The target is a PqqD family protein from Vallitalea.

Target sequence: MLITRKMGVIDRFEPEEEEYLLYDSNKNRIKILNKTGAYIWSLIPDNEFINVDDITNELNKKFDTQVGNEKIKEDAKLFVSDLIKGEVVVAREE

Starting nanobody, numbered sequentially along the chain: QVQLVESGGGLVQAEGSLRLSCLVSGDIFFVDYMGWYRQAPGKQREFVARIEIDDPINYADSVRGRFTISKDNSKKTLYLQMGSLQPEDTAVYYCRLDAFWVYWGQGTQVTVSS

Folding the sequences together gives this model.
């Protein structure tokens, strides 16, 4: 599965609440990520499509020494599905 | 769907105690931390206490030594034991869960009478 950021989605960090706001200007709504969700978001470009497997590989590198690597991989795929369902990420099959 | 439901609030006399609970329901992602915030009338919401995944516990200075945060993973419940309560602790208390998304509960009212 290939993914990219939807045009018109803007991110902003709110330090007082430690929240990463995703503003979807197409729908005039906000979604809130924590730091780990924001890290996954940072791996998704806005100018090309990437494979979802690249995201899980980067998460493996980041959390390689932590228990539950398989849980993190599964949850990252579910989280990307949430981004697609929330229409802040566009997906296509390959 | 992830939901957070707070309970245990109410009216209490100064120097009294309350225990707040936050029940987490639904399938949650990898958790970075869980915590408590509060909002007094006319004020911004403020941090109270949190437990991070590696179990560092942090408290706001105003509650250190009086409040104790804890969790029971088998019951999927976060607790805030509040002791030596003062009128300035009066607020709506919110549970927060950080697991890729940020989740907030609806809040529970704590009122401390003098």
């Amino acid at each position: 599965m290939l993914i990219t950021r939807k045009m018109g989605v803007i991110d902003r960090f709110e330090p007082e609440e430690e929240e990463y706001l995703l503003y979807d200007s197409n729908k005039n709504r906000i979604k809130i990520l924590n730091k780990t969700g924001a890290y996954i978001w940072s791996l998704i470009p806005d100018n090309e499509f990437i494979n979802v497997d690249d995201i899980t590989n980067e998460l493996n590198k980041k959390f390689d020494t932590q228990v539950g690597n398989e849980k993190i991989k599964e949850d990252a795929k579910l989280f990307v599905s949430d981004l697609i369902k929330g229409e802040v990420v566009v997906a296509r099959e390959e | 769907q992830v939901q957070l439901v707070e309970s245990g609030g109410g009216l209490v006399q100064a120097e009294g105690s309350l225990r707040l609970s936050c029940l987490v329901s639904g399938d949650i992602f990898f958790v970075d931390y869980m915590g408590w915030y509060r909002q007094a009338p006319g004020k911004q919401r403020e941090f109270v206490a949190r437990i991070e995944i590696d179990d560092p516990i942090n408290y706001a200075d105003s509650v250190r030594g009086r409040f104790t945060i804890s969790k029971d993973n088998s019951k999927k419940t976060l607790y805030l034991q509040m002791g030596s309560l003062q009128p300035e602790d009066t607020a709506v208390y919110y549970c927060r869960l950080d697991a890729f998304w940020v989740y907030w509960g609806q809040g529970t009212q704590v009122t401390v009478s003098s």

None of these binders has been made or assayed, so every structure and binding effect is a prediction.

## Positions 32 and 102

With asparagine in place of the binder's Asp32 and tryptophan in place of Val102, predicted affinity falls sharply. In the template (the best design so far), Asp32 in CDR1 hydrogen-bonds to target Asn34 and Thr36, while Val102 in CDR3 pairs backbone to backbone with target Ile32. Tryptophan might crowd that pairing, but the mutant has no reliable pose, and either mutation could be responsible.

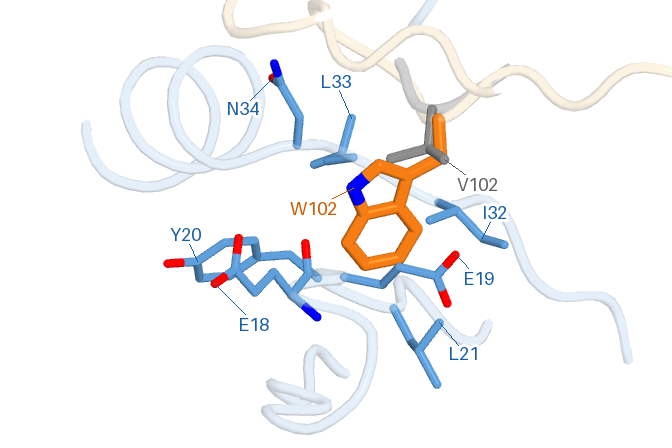
Tryptophan in place of Val102, overlaid on the template's pose near target Ile32 and Asn34, with the old side chain gray, the new orange and target residues blue. These views use one predicted model apiece and draw its polar contacts as dashes; the description keeps to bonds found in a majority of the models.

## Position 29

Following tryptophan in place of Phe29, computed affinity decreases greatly. This CDR1 phenylalanine lies against the target's helical Asp75, Leu78, Phe79 and Asp82. The mutant finds no convincing placement, perhaps because the rigid double ring fits poorly there.

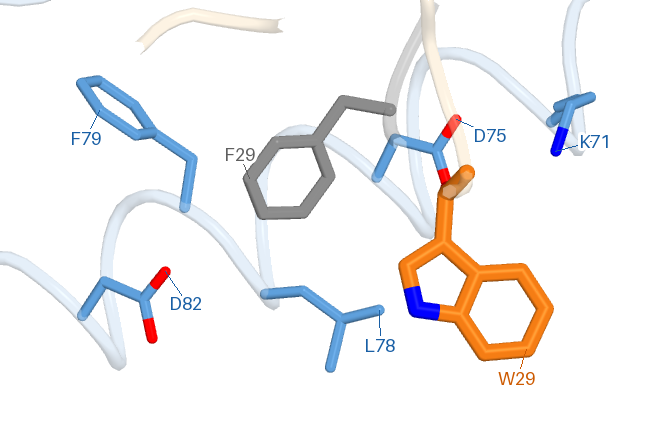
Tryptophan in place of Phe29, beside target Asp75, Leu78, Phe79 and Asp82.

## Positions 28 and 30

Versus the template, the mutant with aspartate in place of Ile28 and isoleucine in place of Phe30 is predicted to be the weaker binder. Ile28 only grazes target Lys71 and Asp75, while Phe30 rests on Ile72 and hydrogen-bonds to Asp75 through its backbone. The new acid could repel Asp75, though the mutant's pose is too uncertain to tell.

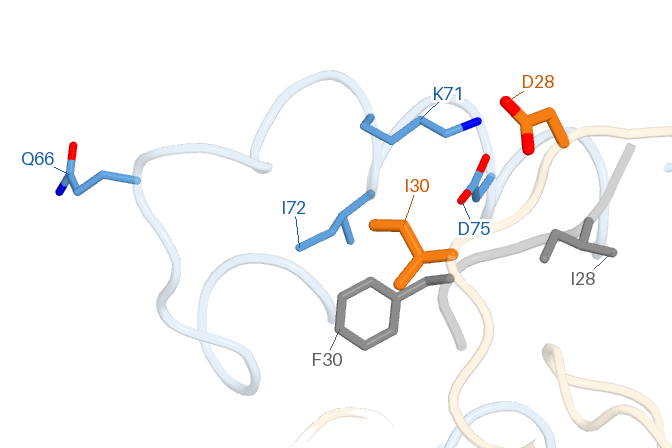
Aspartate at 28 and isoleucine at 30, near target Lys71, Ile72 and Asp75.

## Positions 29 and 32

Arginine in place of Phe29 with glutamate in place of Asp32 is a keeper, modelled to bind better. Arg29 retains only the contact with target Leu78, and Glu32 preserves the hydrogen bonds to Asn34 and Thr36. Binder Asp98 gains a hydrogen bond to Asn34, while Phe30 and Phe100 each lose a backbone bond. A flexible, positive side chain plausibly suits the acidic helix, but neither mutation is tested alone. Both enter the template.

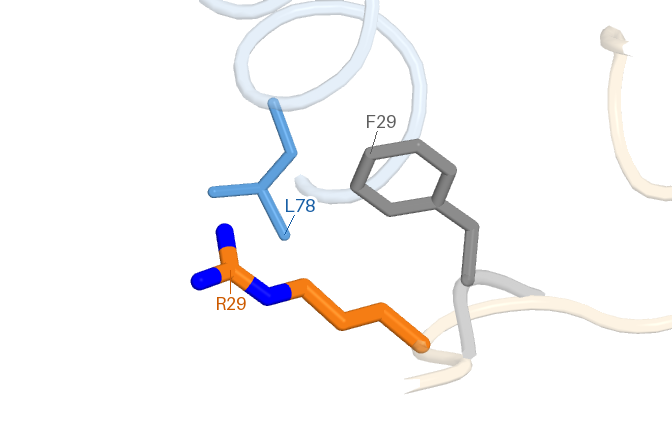
Arginine in place of Phe29 beside target Leu78, with the old binder overlaid on the new pose.

## Positions 98 and 100

Arginine in place of Asp98 with leucine in place of Phe100 is worth a look, because it severely impairs predicted binding. In CDR3, Asp98 hydrogen-bonds to target Asn34. Phe100 pairs with that residue's backbone and nestles among Thr36, Gly37, Ile40, Asp75 and Phe79. No dependable pose emerges, and both the charge reversal and the smaller hydrophobe are suspects.

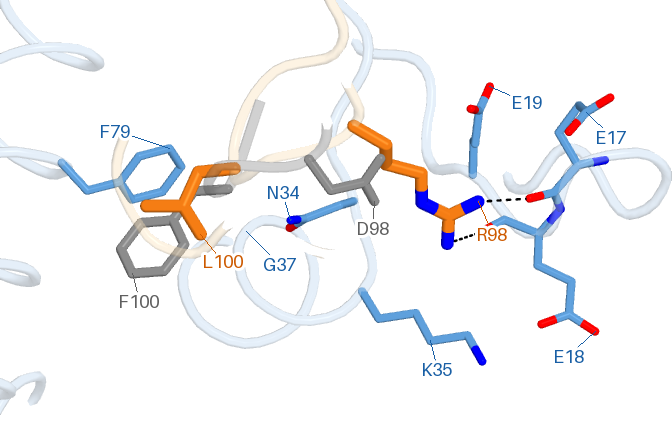
Arginine at 98 and leucine at 100, near target Asn34, Gly37 and Phe79.

## Positions 98 and 102

If threonine goes in place of Asp98 and aspartate in place of Val102, the binder is expected to bind far worse. Val102 covers target Ile32, Leu33 and Asn34, a largely greasy stretch where burying a charge would probably be costly. Asp98's carboxylate disappears too, and without a settled pose the effects cannot be separated.

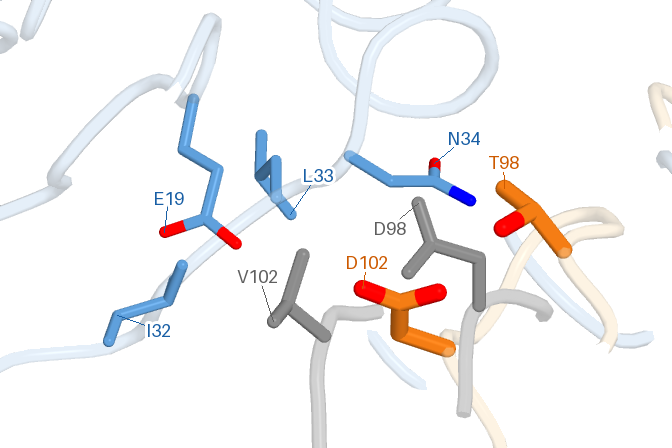
Threonine at 98 and aspartate at 102, near target Ile32, Leu33 and Asn34.

## Positions 96 and 98

With histidine in place of both Arg96 and Asp98, modelled affinity plunges. Arg96 in CDR3 forms a salt bridge with target Glu19, which a shorter, mostly neutral histidine is unlikely to reproduce. Asp98's bond to Asn34 is also at risk, but the mutant gives no trustworthy pose to inspect.

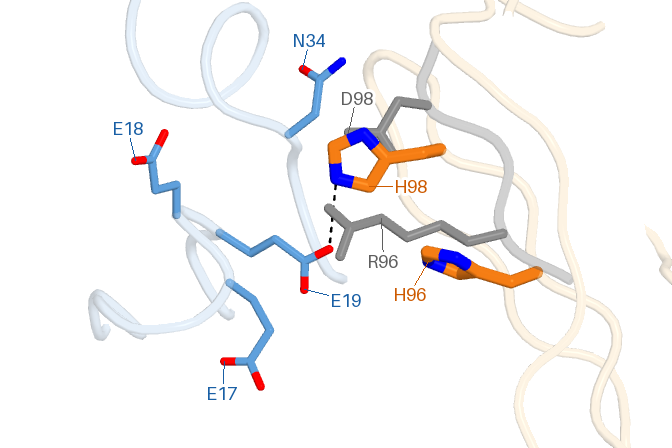
Histidines at 96 and 98, near target Glu17, Glu19 and Asn34.

## Positions 96 and 101

Following asparagine in place of Arg96 and phenylalanine in place of Trp101, predicted affinity decreases steeply. Phe101 in CDR3 keeps tryptophan's contacts with target Lys31, Leu33, Phe79 and Leu83, and adds Asp82. Asn96 makes no lasting contact, so the Glu19 salt bridge goes, as does one between binder Arg45 and target Glu17. The lost charge pairs look the likelier cause, though neither mutation is isolated.

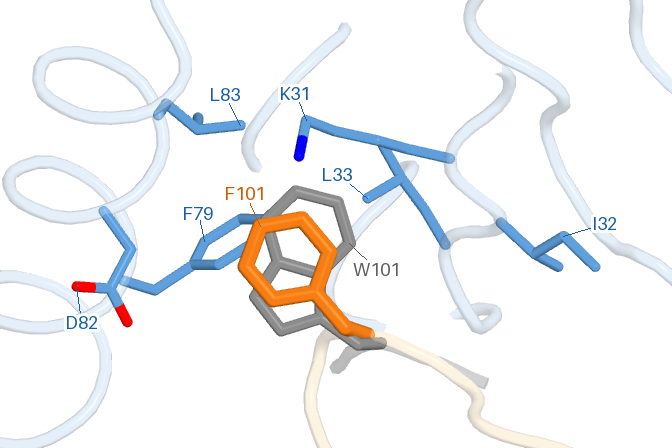
Phenylalanine in place of Trp101, among target Lys31, Leu33, Phe79 and Leu83.

## Position 98

Versus the template, the mutant with glutamate in place of Asp98 is predicted to be an equally good binder. It still touches and hydrogen-bonds to target Asn34, so the longer acid seems tolerated. Binder Phe30 and Phe100 gain helix contacts, while Trp104 loses its hydrogen bond to target Glu19. The template keeps aspartate.

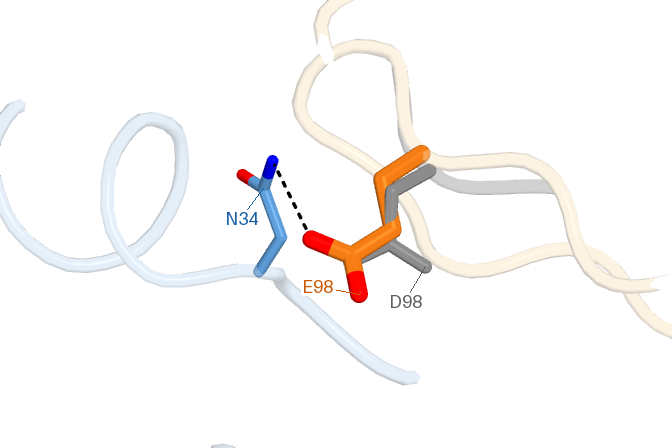
Glutamate in place of Asp98, beside target Asn34.

## Positions 98 and 101

Lysine in place of Asp98 with tyrosine in place of Trp101 is one to drop, computed to bind much worse. Lysine reverses the charge beside target Asn34, and tyrosine brings a hydroxyl toward Leu33, Phe79 and Leu83. The binder cannot be placed with confidence, so either may be at fault.

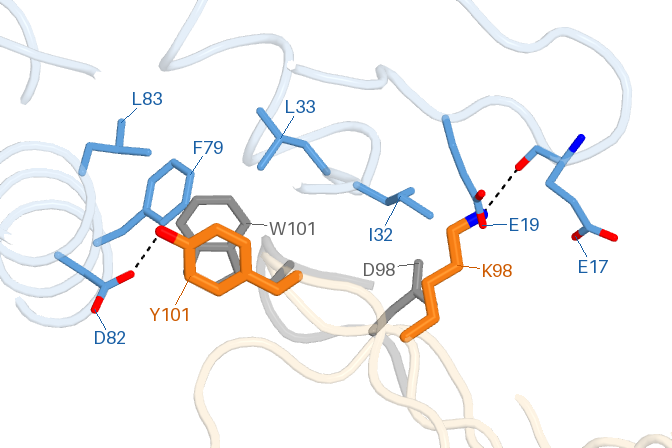
Lysine at 98 and tyrosine at 101, near target Glu19, Leu33 and Phe79.

## Position 99

Serine in place of Ala99 deserves a look, because it improves predicted binding. Both residues merely brush target Asn34, so direct contact does not explain the gain. Binder Arg29 now touches Asp75, and Phe30 regains Ile72 and its backbone bond to Asp75, while Arg96's salt bridge and Phe100's contact with Gly37 disappear. Serine may subtly reseat CDR3, and it joins the template.

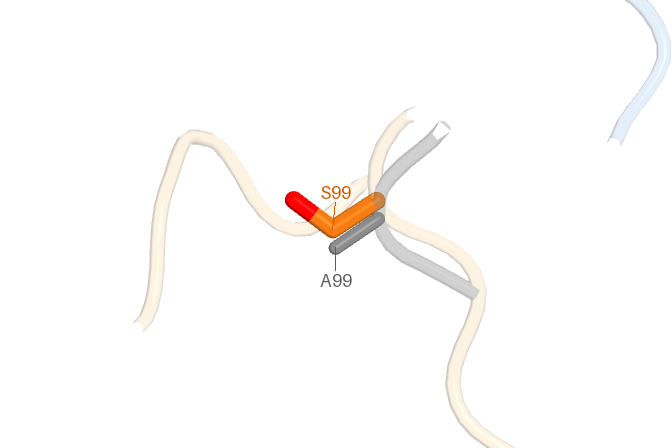
Serine in place of Ala99, with no target residue close enough to draw.

## Position 98 again

If serine goes in place of Asp98, the binder is expected to bind much more weakly. Ser98 hydrogen-bonds to target Asn34, so that bond is evidently not enough. Binder Arg96 recovers its Glu19 salt bridge, but both Arg45 and Arg96 lose their links to target Glu17. Since only glutamate has replaced Asp98 without loss, I suspect the negative charge matters, perhaps by organizing the loop.

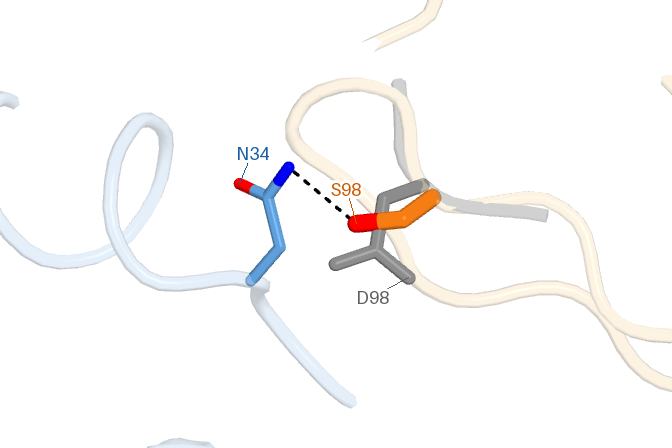
Serine in place of Asp98, beside target Asn34.

## Positions 30 and 96

With leucine in place of Phe30 and lysine in place of Arg96, computed affinity falls. Leu30 shifts from target Lys71 and Ile72 toward Leu78 and Phe79, still touching Asp75 but losing the backbone bond to it. Lys96 finds no steady partner, whereas arginine bonds to Glu17's backbone. Either loss could outweigh the new contacts made by binder residues 99 to 101.

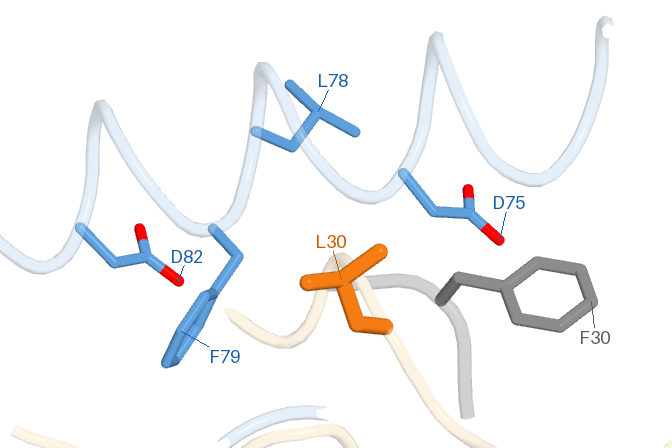
Leucine in place of Phe30 near target Asp75, Leu78 and Phe79, with the old binder overlaid on the new pose.

## Positions 32 and 54

Following isoleucine in place of Glu32 and tyrosine in place of Asp54, modelled affinity decreases drastically. Isoleucine's side chain cannot make Glu32's hydrogen bonds to target Asn34 and Thr36, and tyrosine adds bulk where Asp54 in CDR2 meets target Val67. No credible pose remains to show which matters more.

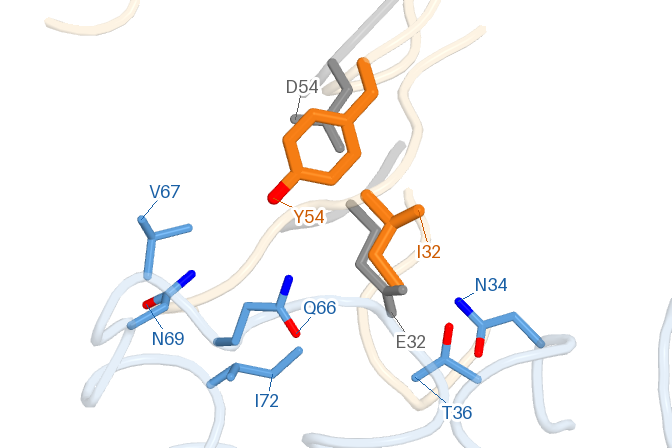
Isoleucine at 32 and tyrosine at 54, near target Asn34, Thr36 and Val67.

## Positions 30 and 101

Versus the template, the mutant with glycine in place of Phe30 and glutamate in place of Trp101 is predicted to be the stronger binder. Gly30 gives up the ring's packing but keeps the backbone bond to target Asp75. Glu101 trades hydrophobic contacts for a salt bridge with Lys31. Binder Arg29 reaches Phe79 and Asp82, possibly using the freed room, and Arg96 bridges to Glu19 again, though Arg45 loses Glu17. The pair shares the credit and enters the template.

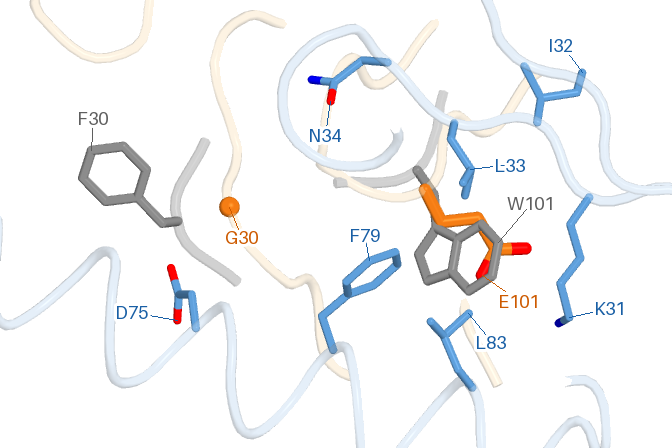
Glycine at 30 and glutamate at 101, near target Lys31, Asp75 and Phe79.

## Position 30

Asparagine in place of Gly30 is one to drop, expected to bind worse. Asn30 only skims target Asp75 and Phe79, and the backbone bond is gone. Binder Arg29 loses Phe79 and Asp82, and Phe100 loses Ala76. Glycine's small size or flexibility probably helps CDR1 settle in this template.

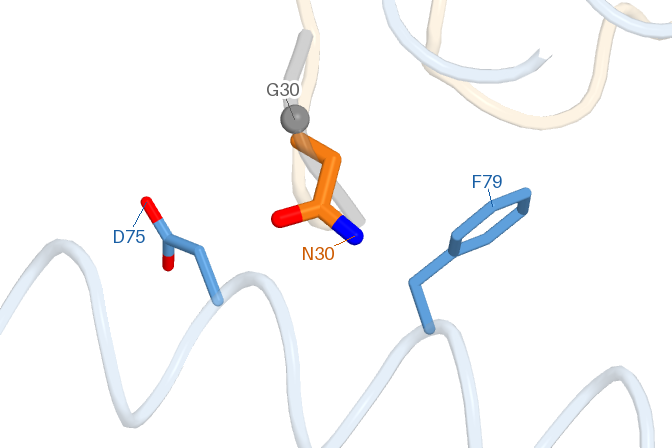
Asparagine in place of Gly30, near target Asp75 and Phe79.

## What the target wants

The best design carries Arg29, Gly30, Glu32, Ser99 and Glu101. It has a confidently modelled interface and is predicted to bind far better than the starting nanobody.

Final sequence: QVQLVESGGGLVQAEGSLRLSCLVSGDIRGVEYMGWYRQAPGKQREFVARIEIDDPINYADSVRGRFTISKDNSKKTLYLQMGSLQPEDTAVYYCRLDSFEVYWGQGTQVTVSS

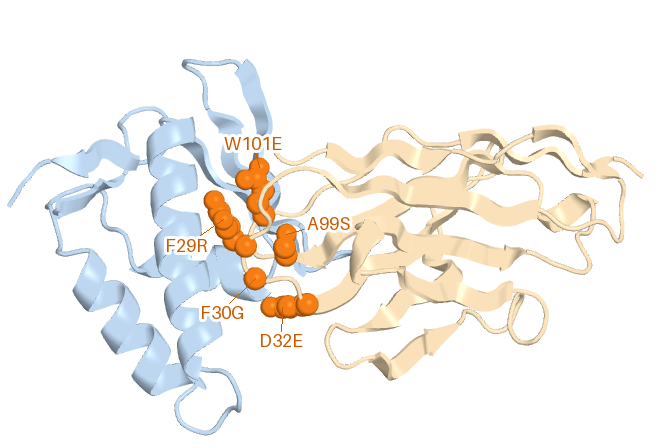
The whole final complex, target pale blue and binder pale orange, with side chains that differ from the start as orange spheres.

The predictions favor a hydrophobic CDR3 anchor, with Phe100 against the target's helices and Val102 along its strand, their backbones paired with Asn34 and Ile32. Around it they favor complementary charges: binder Arg29 with target Asp82, Arg96 with Glu19, and Glu101 with Lys31. Acids at binder positions 32 and 98 hydrogen-bond to target Asn34, as does Ser99's backbone, while Gly30's backbone holds Asp75.

The single mutants argue against tryptophan at 29, asparagine at 30 and serine at 98. Replacing Arg96, Phe100 or Val102, or removing the acid at 32, also lowers predicted binding, although that evidence comes only from double mutants.